# Editing a minibinder against an HTH tetR-type domain-containing protein from Negativicutes

Target sequence: MMRRQITVAEITETAVRLADEQGLDQVNLSRIAERLGIKKQSLYNHIEGLEDVKCSMVIYACGQLRTVLTEAAVGQSRENAVFSVAYAYRKFAHEHSGQYQVIMTESWKYKKDEKLKFAIHLFMQVIRKVLSQYDLHDIELTHAVRGLRSMMHGFVSLEASGWFQNPTDTSESYQQLIKTYISGVEAWEIQKKYEE

Starting binder: GLSREEMEDLRFYLLVKIHEKLGDEDGFEDFIEDLAKSKTAEEAKAIAKKFVEKAKKKGVSEETAEELEETVDEAVEEFLKNPSSVSKFLQY

Predicted starting complex, target first:
Amino acid sequence: MMRRQITVAEITETAVRLADEQGLDQVNLSRIAERLGIKKQSLYNHIEGLEDVKCSMVIYACGQLRTVLTEAAVGQSRENAVFSVAYAYRKFAHEHSGQYQVIMTESWKYKKDEKLKFAIHLFMQVIRKVLSQYDLHDIELTHAVRGLRSMMHGFVSLEASGWFQNPTDTSESYQQLIKTYISGVEAWEIQKKYEE
Amino acid sequence: GLSREEMEDLRFYLLVKIHEKLGDEDGFEDFIEDLAKSKTAEEAKAIAKKFVEKAKKKGVSEETAEELEETVDEAVEEFLKNPSSVSKFLQY
Repeated sequence: MMRRQITVAEITETAVRLADEQGLDQVNLSRIAERLGIKKQSLYNHIEGLEDVKCSMVIYACGQLRTVLTEAAVGQSRENAVFSVAYAYRKFAHEHSGQYQVIMTESWKYKKDEKLKFAIHLFMQVIRKVLSQYDLHDIELTHAVRGLRSMMHGFVSLEASGWFQNPTDTSESYQQLIKTYISGVEAWEIQKKYEE
Repeated sequence: GLSREEMEDLRFYLLVKIHEKLGDEDGFEDFIEDLAKSKTAEEAKAIAKKFVEKAKKKGVSEETAEELEETVDEAVEEFLKNPSSVSKFLQY
């Protein structure tokens, strides 16, 4: 049986898996060490504390989110790309809830970390590039990016907390939310065209 | 020189410009760490050019490496002319 090497990457991956399975609040150094089959003391050879791990979790999770959004956007344009990205986003929030939670609650605690700043930039660029396919004024593009992120986040957050008790299909509600958003962006695009 | 915040923005701008051409090049995280140590535009430029040279040794074409060195020079020059204008471009 090949002996596993303990690396920062393995510590991080163990932490994100623990968060996805049991919740971010269940992530601590003792549980990470237990899952790795090592003594807690061995972790300190690689990290200074739990905050280092949480920062690495954000970077990792941003990378994972960027990957699924990028794959969803490739070969798509305009409304098809927006729907595809929005579906991938909701799927990620469901299937990797701990990773999603760490992005949304921990990112700004480590905002001075250059790797984390860049990881955030990269996934934000996917969303920005998709929406830049609409002919919008620069300020409208900023509004569109904030709008899409807010709608997706709001929906997945309410969904995760159990707010949607009515038996109506929540996937249909999400689809309608995104459709309504796209119609608004298209209206901005049409209005710009008439100004010219 | 540049203020602390302006240096942070310059370093980030260099990351963006280099990544636009190289994508997820191997060693990019180490480059981010090295670049974070720079305290002047000249140091940041030198570190960025060293990364381009490492990328060339790992298989990036000489033509792409030359374009990147020009991109590094232009990015620093552009930033120094009007740091606040470039900084606004980097925000969400």

Every structure and change in binding described here is computed by a model rather than measured.

## F12M, H19Y and D24N

Problem: The starting binder is the first baseline. Its first-helix residue Phe12 lies against the target's Lys117, Phe118 and His121, and its His19 against target Phe118 and Leu122. Binder Asp24, in a loop, forms a salt bridge with target Arg66. What do F12M, H19Y and D24N do together?

Solution: The mutant is predicted to be neutral, so the baseline stays. Met12 and Tyr19 keep the old contacts, and Tyr19 adds a hydrogen bond to Arg66. Asn24 loses the salt bridge, but binder Glu25 takes it over, and binder Leu90 meets His121. These gains may offset the loss.

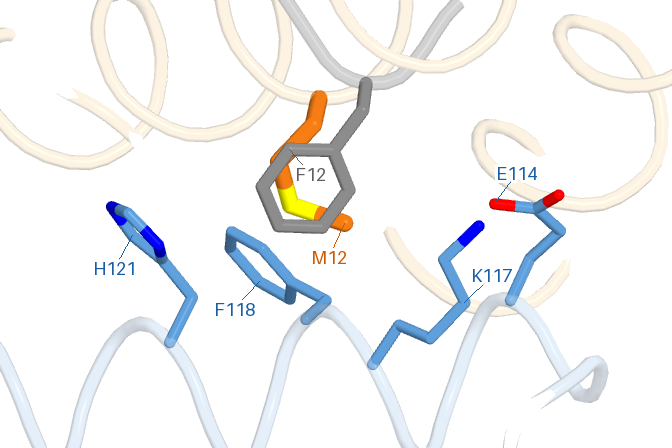
F12M beside target Glu114, Lys117, Phe118 and His121, with the old side chain gray, the new one orange and the target's residues blue. Each close-up shows one of several predicted models, with close polar atoms joined by dashes; the text follows the consensus of the predictions, so the two can differ.

## Y92A

Problem: The binder's last residue, Tyr92, rests on target His121 and Met124, hydrogen-bonds to His121 and makes a backbone hydrogen bond with target Arg146. What follows when Y92A removes the ring?

Solution: The predicted effect is neutral, and the edit is dropped. Ala92 only grazes Met124, so the contacts do not explain why the loss is tolerated.

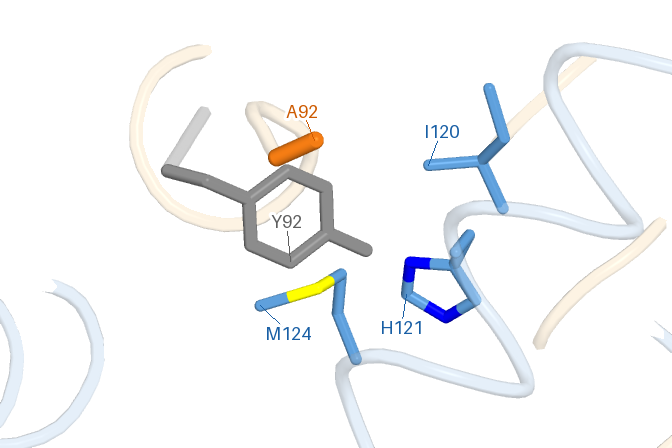
Y92A with target Ile120, His121 and Met124.

## E29Q

Problem: Glu29, in the binder's second helix, leans on target Lys115. Does removing its charge with E29Q matter?

Solution: Predicted binding is essentially unchanged, and Glu29 stays. Gln29 still touches Lys115, which suggests that this contact needs no negative charge.

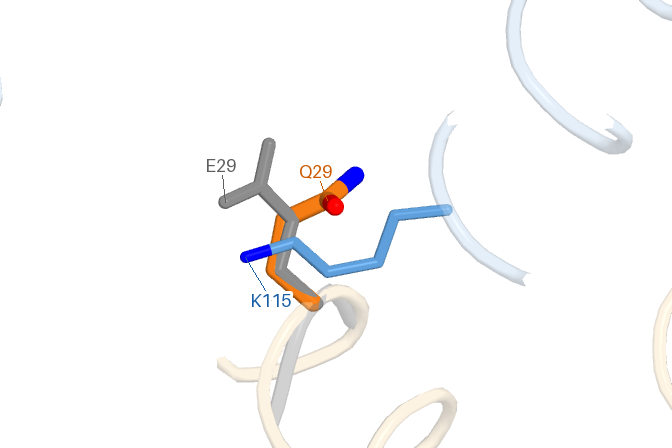
E29Q next to target Lys115.

## H19M

Problem: Binder His19 touches target Phe118 and Leu122. How does H19M, which offers them a flexible nonpolar chain, fare?

Solution: It is predicted to be deleterious and is discarded. The model cannot place the mutant reliably, leaving no contacts to interpret. A ring with a polar group may matter here, since tyrosine is tolerated in the first mutant.

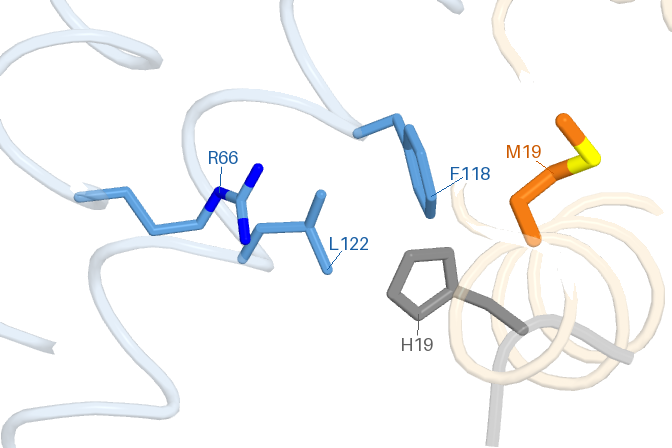
H19M with target Arg66, Phe118 and Leu122.

## V16Y, H19F, I32A and A65V

Problem: In the binder's first helix, Val16 touches target His121, and His19 touches Phe118 and Leu122. Its second-helix Ile32 meets target Glu114, Lys115 and Phe118, while its fourth-helix Ala65 has no stable target contact. What comes of V16Y, H19F, I32A and A65V?

Solution: The prediction is strongly deleterious, and the baseline stands. No dependable bound arrangement emerges. Crowding at position 16, lost polarity at 19 or a cavity at 32 could contribute, but no edit is isolated.

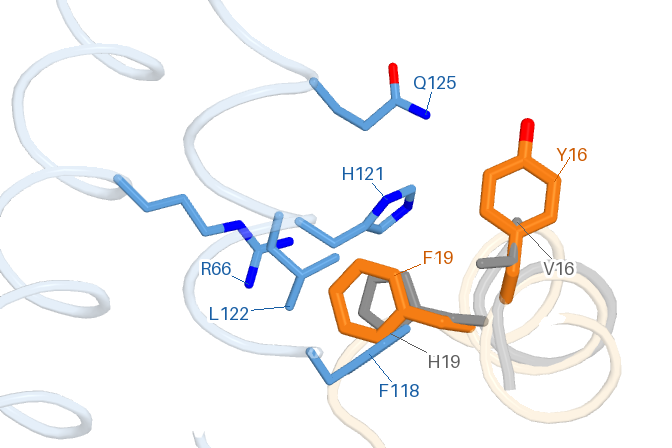
H19F and V16Y, laid onto the baseline's pose, with target Arg66, Phe118, His121, Leu122 and Gln125.

## E33L

Problem: Glu33, in the binder's second helix, lies along target Lys115 and forms a salt bridge with it. What does E33L do?

Solution: This edit is predicted to be neutral and is not kept. Leu33 preserves the packing while binder Glu29 picks up the salt bridge, so one acid appears to cover for the other.

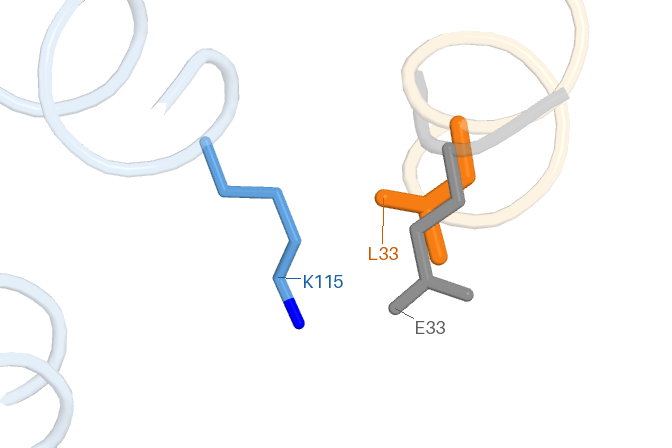
E33L beside target Lys115.

## F28Y

Problem: Binder Phe28, also in the second helix, sits against target Phe118. What happens when F28Y adds a hydroxyl?

Solution: F28Y is predicted to be beneficial and enters the baseline. Tyr28 keeps the contact with Phe118. Elsewhere, binder Tyr92 gains target Ile120 and loses a hydrogen bond to His121, though it bonds to that residue's backbone. The new hydroxyl has no evident target partner, so the reason for the gain is unclear.

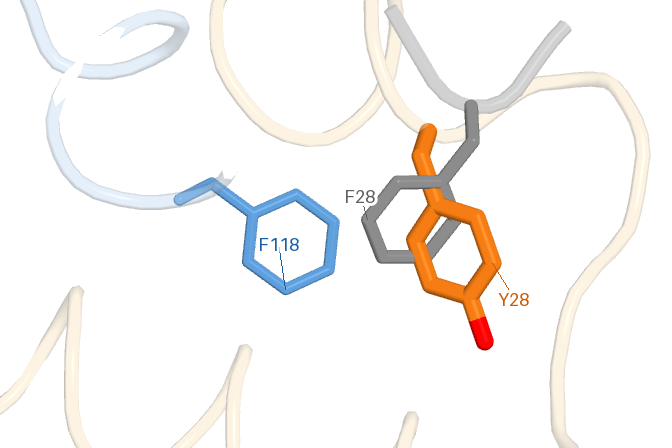
F28Y against target Phe118.

## V16I, D24G, E33R and Y92V

Problem: Binder Val16 touches target His121, while binder Asp24 and Glu33 pair with Arg66 and Lys115. Binder Tyr92 contacts Ile120, His121, Met124 and Arg146. How do V16I, D24G, E33R and Y92V fare together?

Solution: The set is predicted to be deleterious, leaving the baseline as it is. Ile16 still meets His121, but Gly24 only brushes Arg66, Val92 only brushes Arg146, and Arg33 has no lasting contact. Losing both salt bridges and putting a positive charge near Lys115 is a plausible cause.

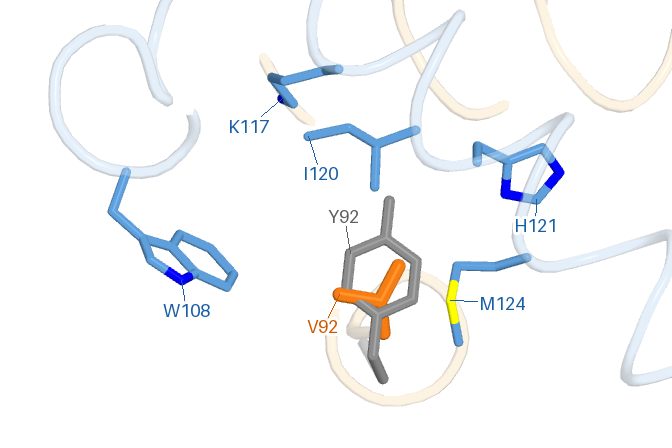
Y92V with target Trp108, Lys117, Ile120, His121 and Met124.

## F12Y, H19L, E33D and Y92W

Problem: Binder Phe12 and His19 both touch target Phe118, binder Glu33 pairs with Lys115, and binder Tyr92 lies over Ile120, His121 and Met124. What is expected of F12Y, H19L, E33D and Y92W?

Solution: A strongly deleterious effect is predicted, and the mutant is set aside. Its position on the target is uncertain. H19L is a suspect because it resembles H19M, although the other edits may share the responsibility.

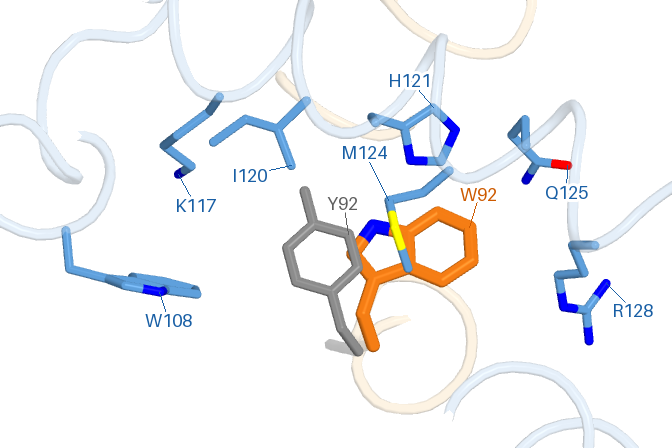
Y92W with target Trp108, Lys117, Ile120, His121, Met124, Gln125 and Arg128.

## E29H

Problem: In the current baseline, binder Glu29 both touches target Lys115 and forms a salt bridge with it. What does E29H change?

Solution: The edit is predicted to be beneficial and is carried forward. His29 lies against Lys115 without the salt bridge, while binder Tyr92 regains its hydrogen bond to His121 and leaves Ile120. The ring may suit the lysine's hydrocarbon stem, but the contacts do not settle this.

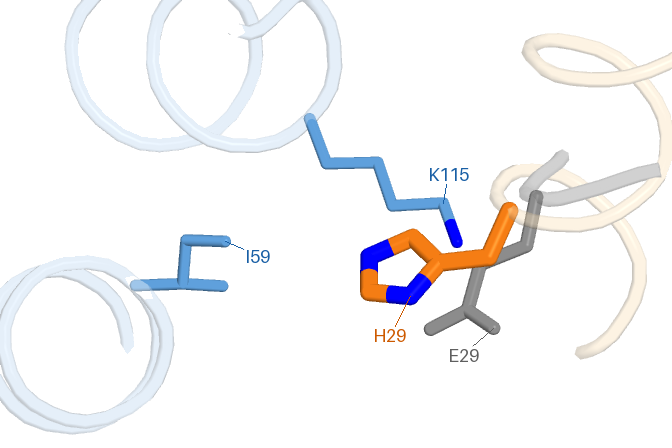
E29H with target Ile59 and Lys115.

## F12M, I32V, E69L and Y92I

Problem: Binder Phe12 and Ile32 contact target Phe118 and its neighbours, and binder Tyr92 engages His121, Met124 and Arg146. Glu69, in the binder's fourth helix, has no regular target partner. What results from F12M, I32V, E69L and Y92I?

Solution: Together they are predicted to be deleterious, and none is kept. Met12 and Val32 retain their partners, Leu69 has none, and Ile92 touches His121 and Met124 without either hydrogen bond. Binder Ala36, Lys88 and Leu90 gain contacts with target Glu114, Asp138 and His121, respectively. Smaller side chains at 32 and 92 may fit less snugly, though the neutral Y92A argues against blaming position 92 alone.

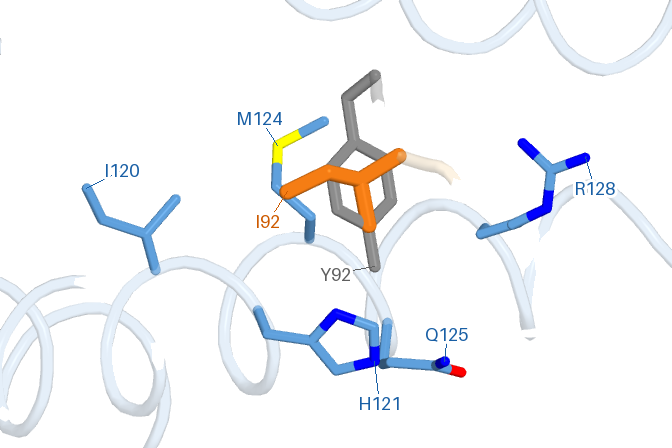
Y92I with target Ile120, His121, Met124, Gln125 and Arg128.

## I32K

Problem: Binder Ile32 nestles among target Glu114, Lys115 and Phe118. How does a positive charge from I32K fare there?

Solution: It is predicted to be strongly deleterious, so Ile32 remains. The model finds no trustworthy complex. Lysine probably buries a charge beside Phe118 and Lys115, where isoleucine supplies compact nonpolar packing.

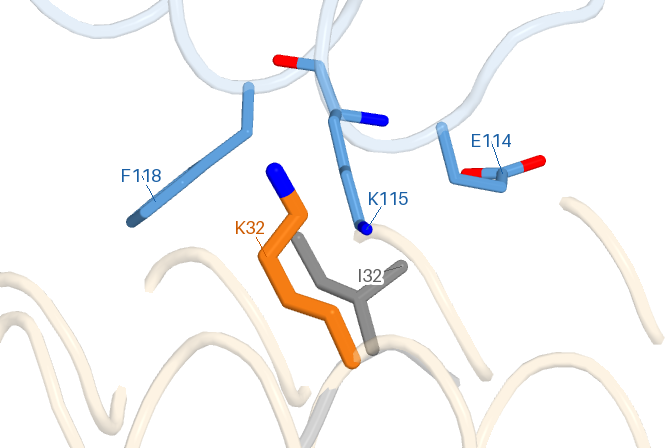
I32K, laid onto the baseline's pose, with target Glu114, Lys115 and Phe118.

## V16A, D24N and E33K

Problem: Binder Val16 meets target His121, and binder Asp24 and Glu33 form salt bridges with Arg66 and Lys115. What do V16A, D24N and E33K do?

Solution: This mutant is predicted to be strongly deleterious and is dropped. With no reliable placement, the cause can only be inferred: less packing on His121, two missing acids and repulsion from Lys115 may add up.

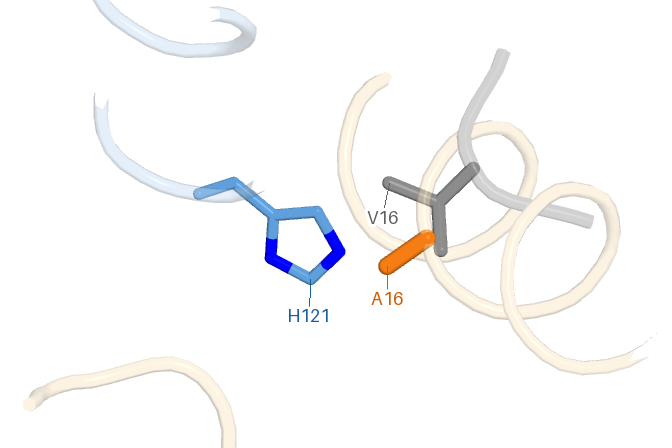
V16A beside target His121.

## F12L, K50A, F89E and Y92W

Problem: Binder Phe12 touches target Lys117, Phe118 and His121, and binder Tyr92 engages His121, Met124 and Arg146. Lys50 and Phe89, in the binder's third and fifth helices, make no persistent target contact. What follows from F12L, K50A, F89E and Y92W?

Solution: The combination is predicted to be beneficial and becomes the baseline. Leu12 keeps Lys117 and Phe118, and Ala50 stays out of contact. Trp92 loses the hydrogen bond to His121 but retains all three partners and adds target Gln125 and Arg128. Glu89 makes a backbone hydrogen bond with Arg128, and binder Glu8 and Arg11 form salt bridges with target Lys117 and Glu114. The broader interface probably helps, but no edit earns sole credit, and Y92W also appears in a mutant predicted to be strongly deleterious.

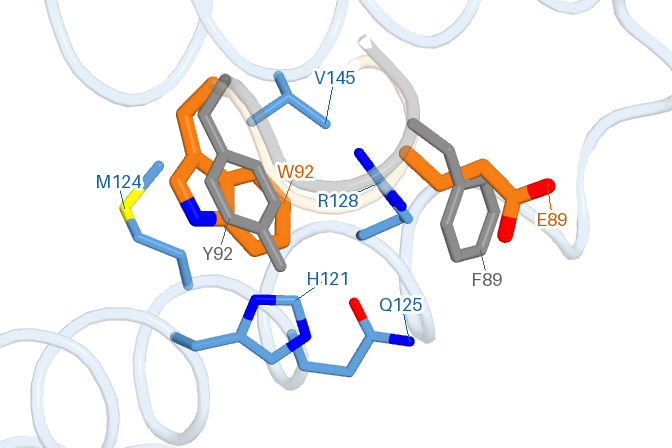
Y92W and F89E with target His121, Met124, Gln125, Arg128 and Val145.

## R4I, L15M and H29D

Problem: In the binder's first helix, Arg4 has no stable target contact and Leu15 touches target Phe118. Binder His29 rests on Lys115 and now hydrogen-bonds to it. How do R4I, L15M and H29D fare?

Solution: A beneficial effect is predicted, and all three are kept. Ile4 makes no lasting contact, Met15 stays on Phe118, and Asp29 touches Lys115 without a hydrogen bond or salt bridge. Methionine may mould better to the ring, or aspartate may complement the lysine's charge, but the contacts show no clear cause.

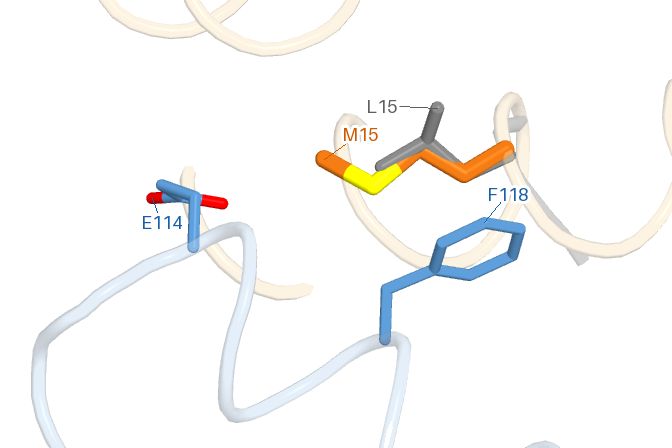
L15M with target Glu114 and Phe118.

## What this target wants from a binder

The last mutant is the best overall, with predicted binding far better than at the start. It carries R4I, F12L, L15M, F28Y, E29D, K50A, F89E and Y92W.

Final binder: GLSIEEMEDLRLYLMVKIHEKLGDEDGYDDFIEDLAKSKTAEEAKAIAKAFVEKAKKKGVSEETAEELEETVDEAVEEFLKNPSSVSKELQW

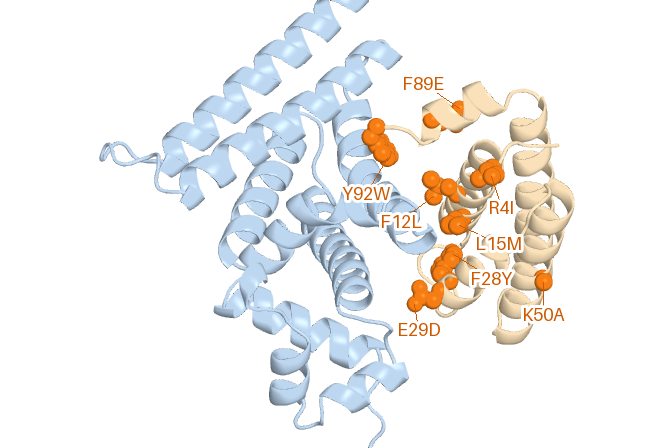
The final complex, with the target pale blue, the binder pale orange and side chains that differ from the start as orange spheres.

The predictions favor surrounding target Phe118 with nonpolar side chains at binder positions 12, 15 and 32, tyrosine at 28 and histidine at 19, which also reaches Leu122. Binder Val16 and Trp92 cover target His121, with the tryptophan extending to Met124, Gln125 and Arg128, although its advantage appears only alongside other edits.

Around this core, they favor complementary charges: binder Asp24 for target Arg66, Glu33 or a neighbouring acid for Lys115, Glu8 for Lys112 and Lys117, and Arg11 for Glu114. Position 29 accepts several polar side chains.

They disfavor lysine at 32 and methionine at 19. On the weaker evidence of combined edits, they also disfavor other nonpolar replacements for His19, resizing Val16, and a positive charge at 33 together with the loss of Asp24.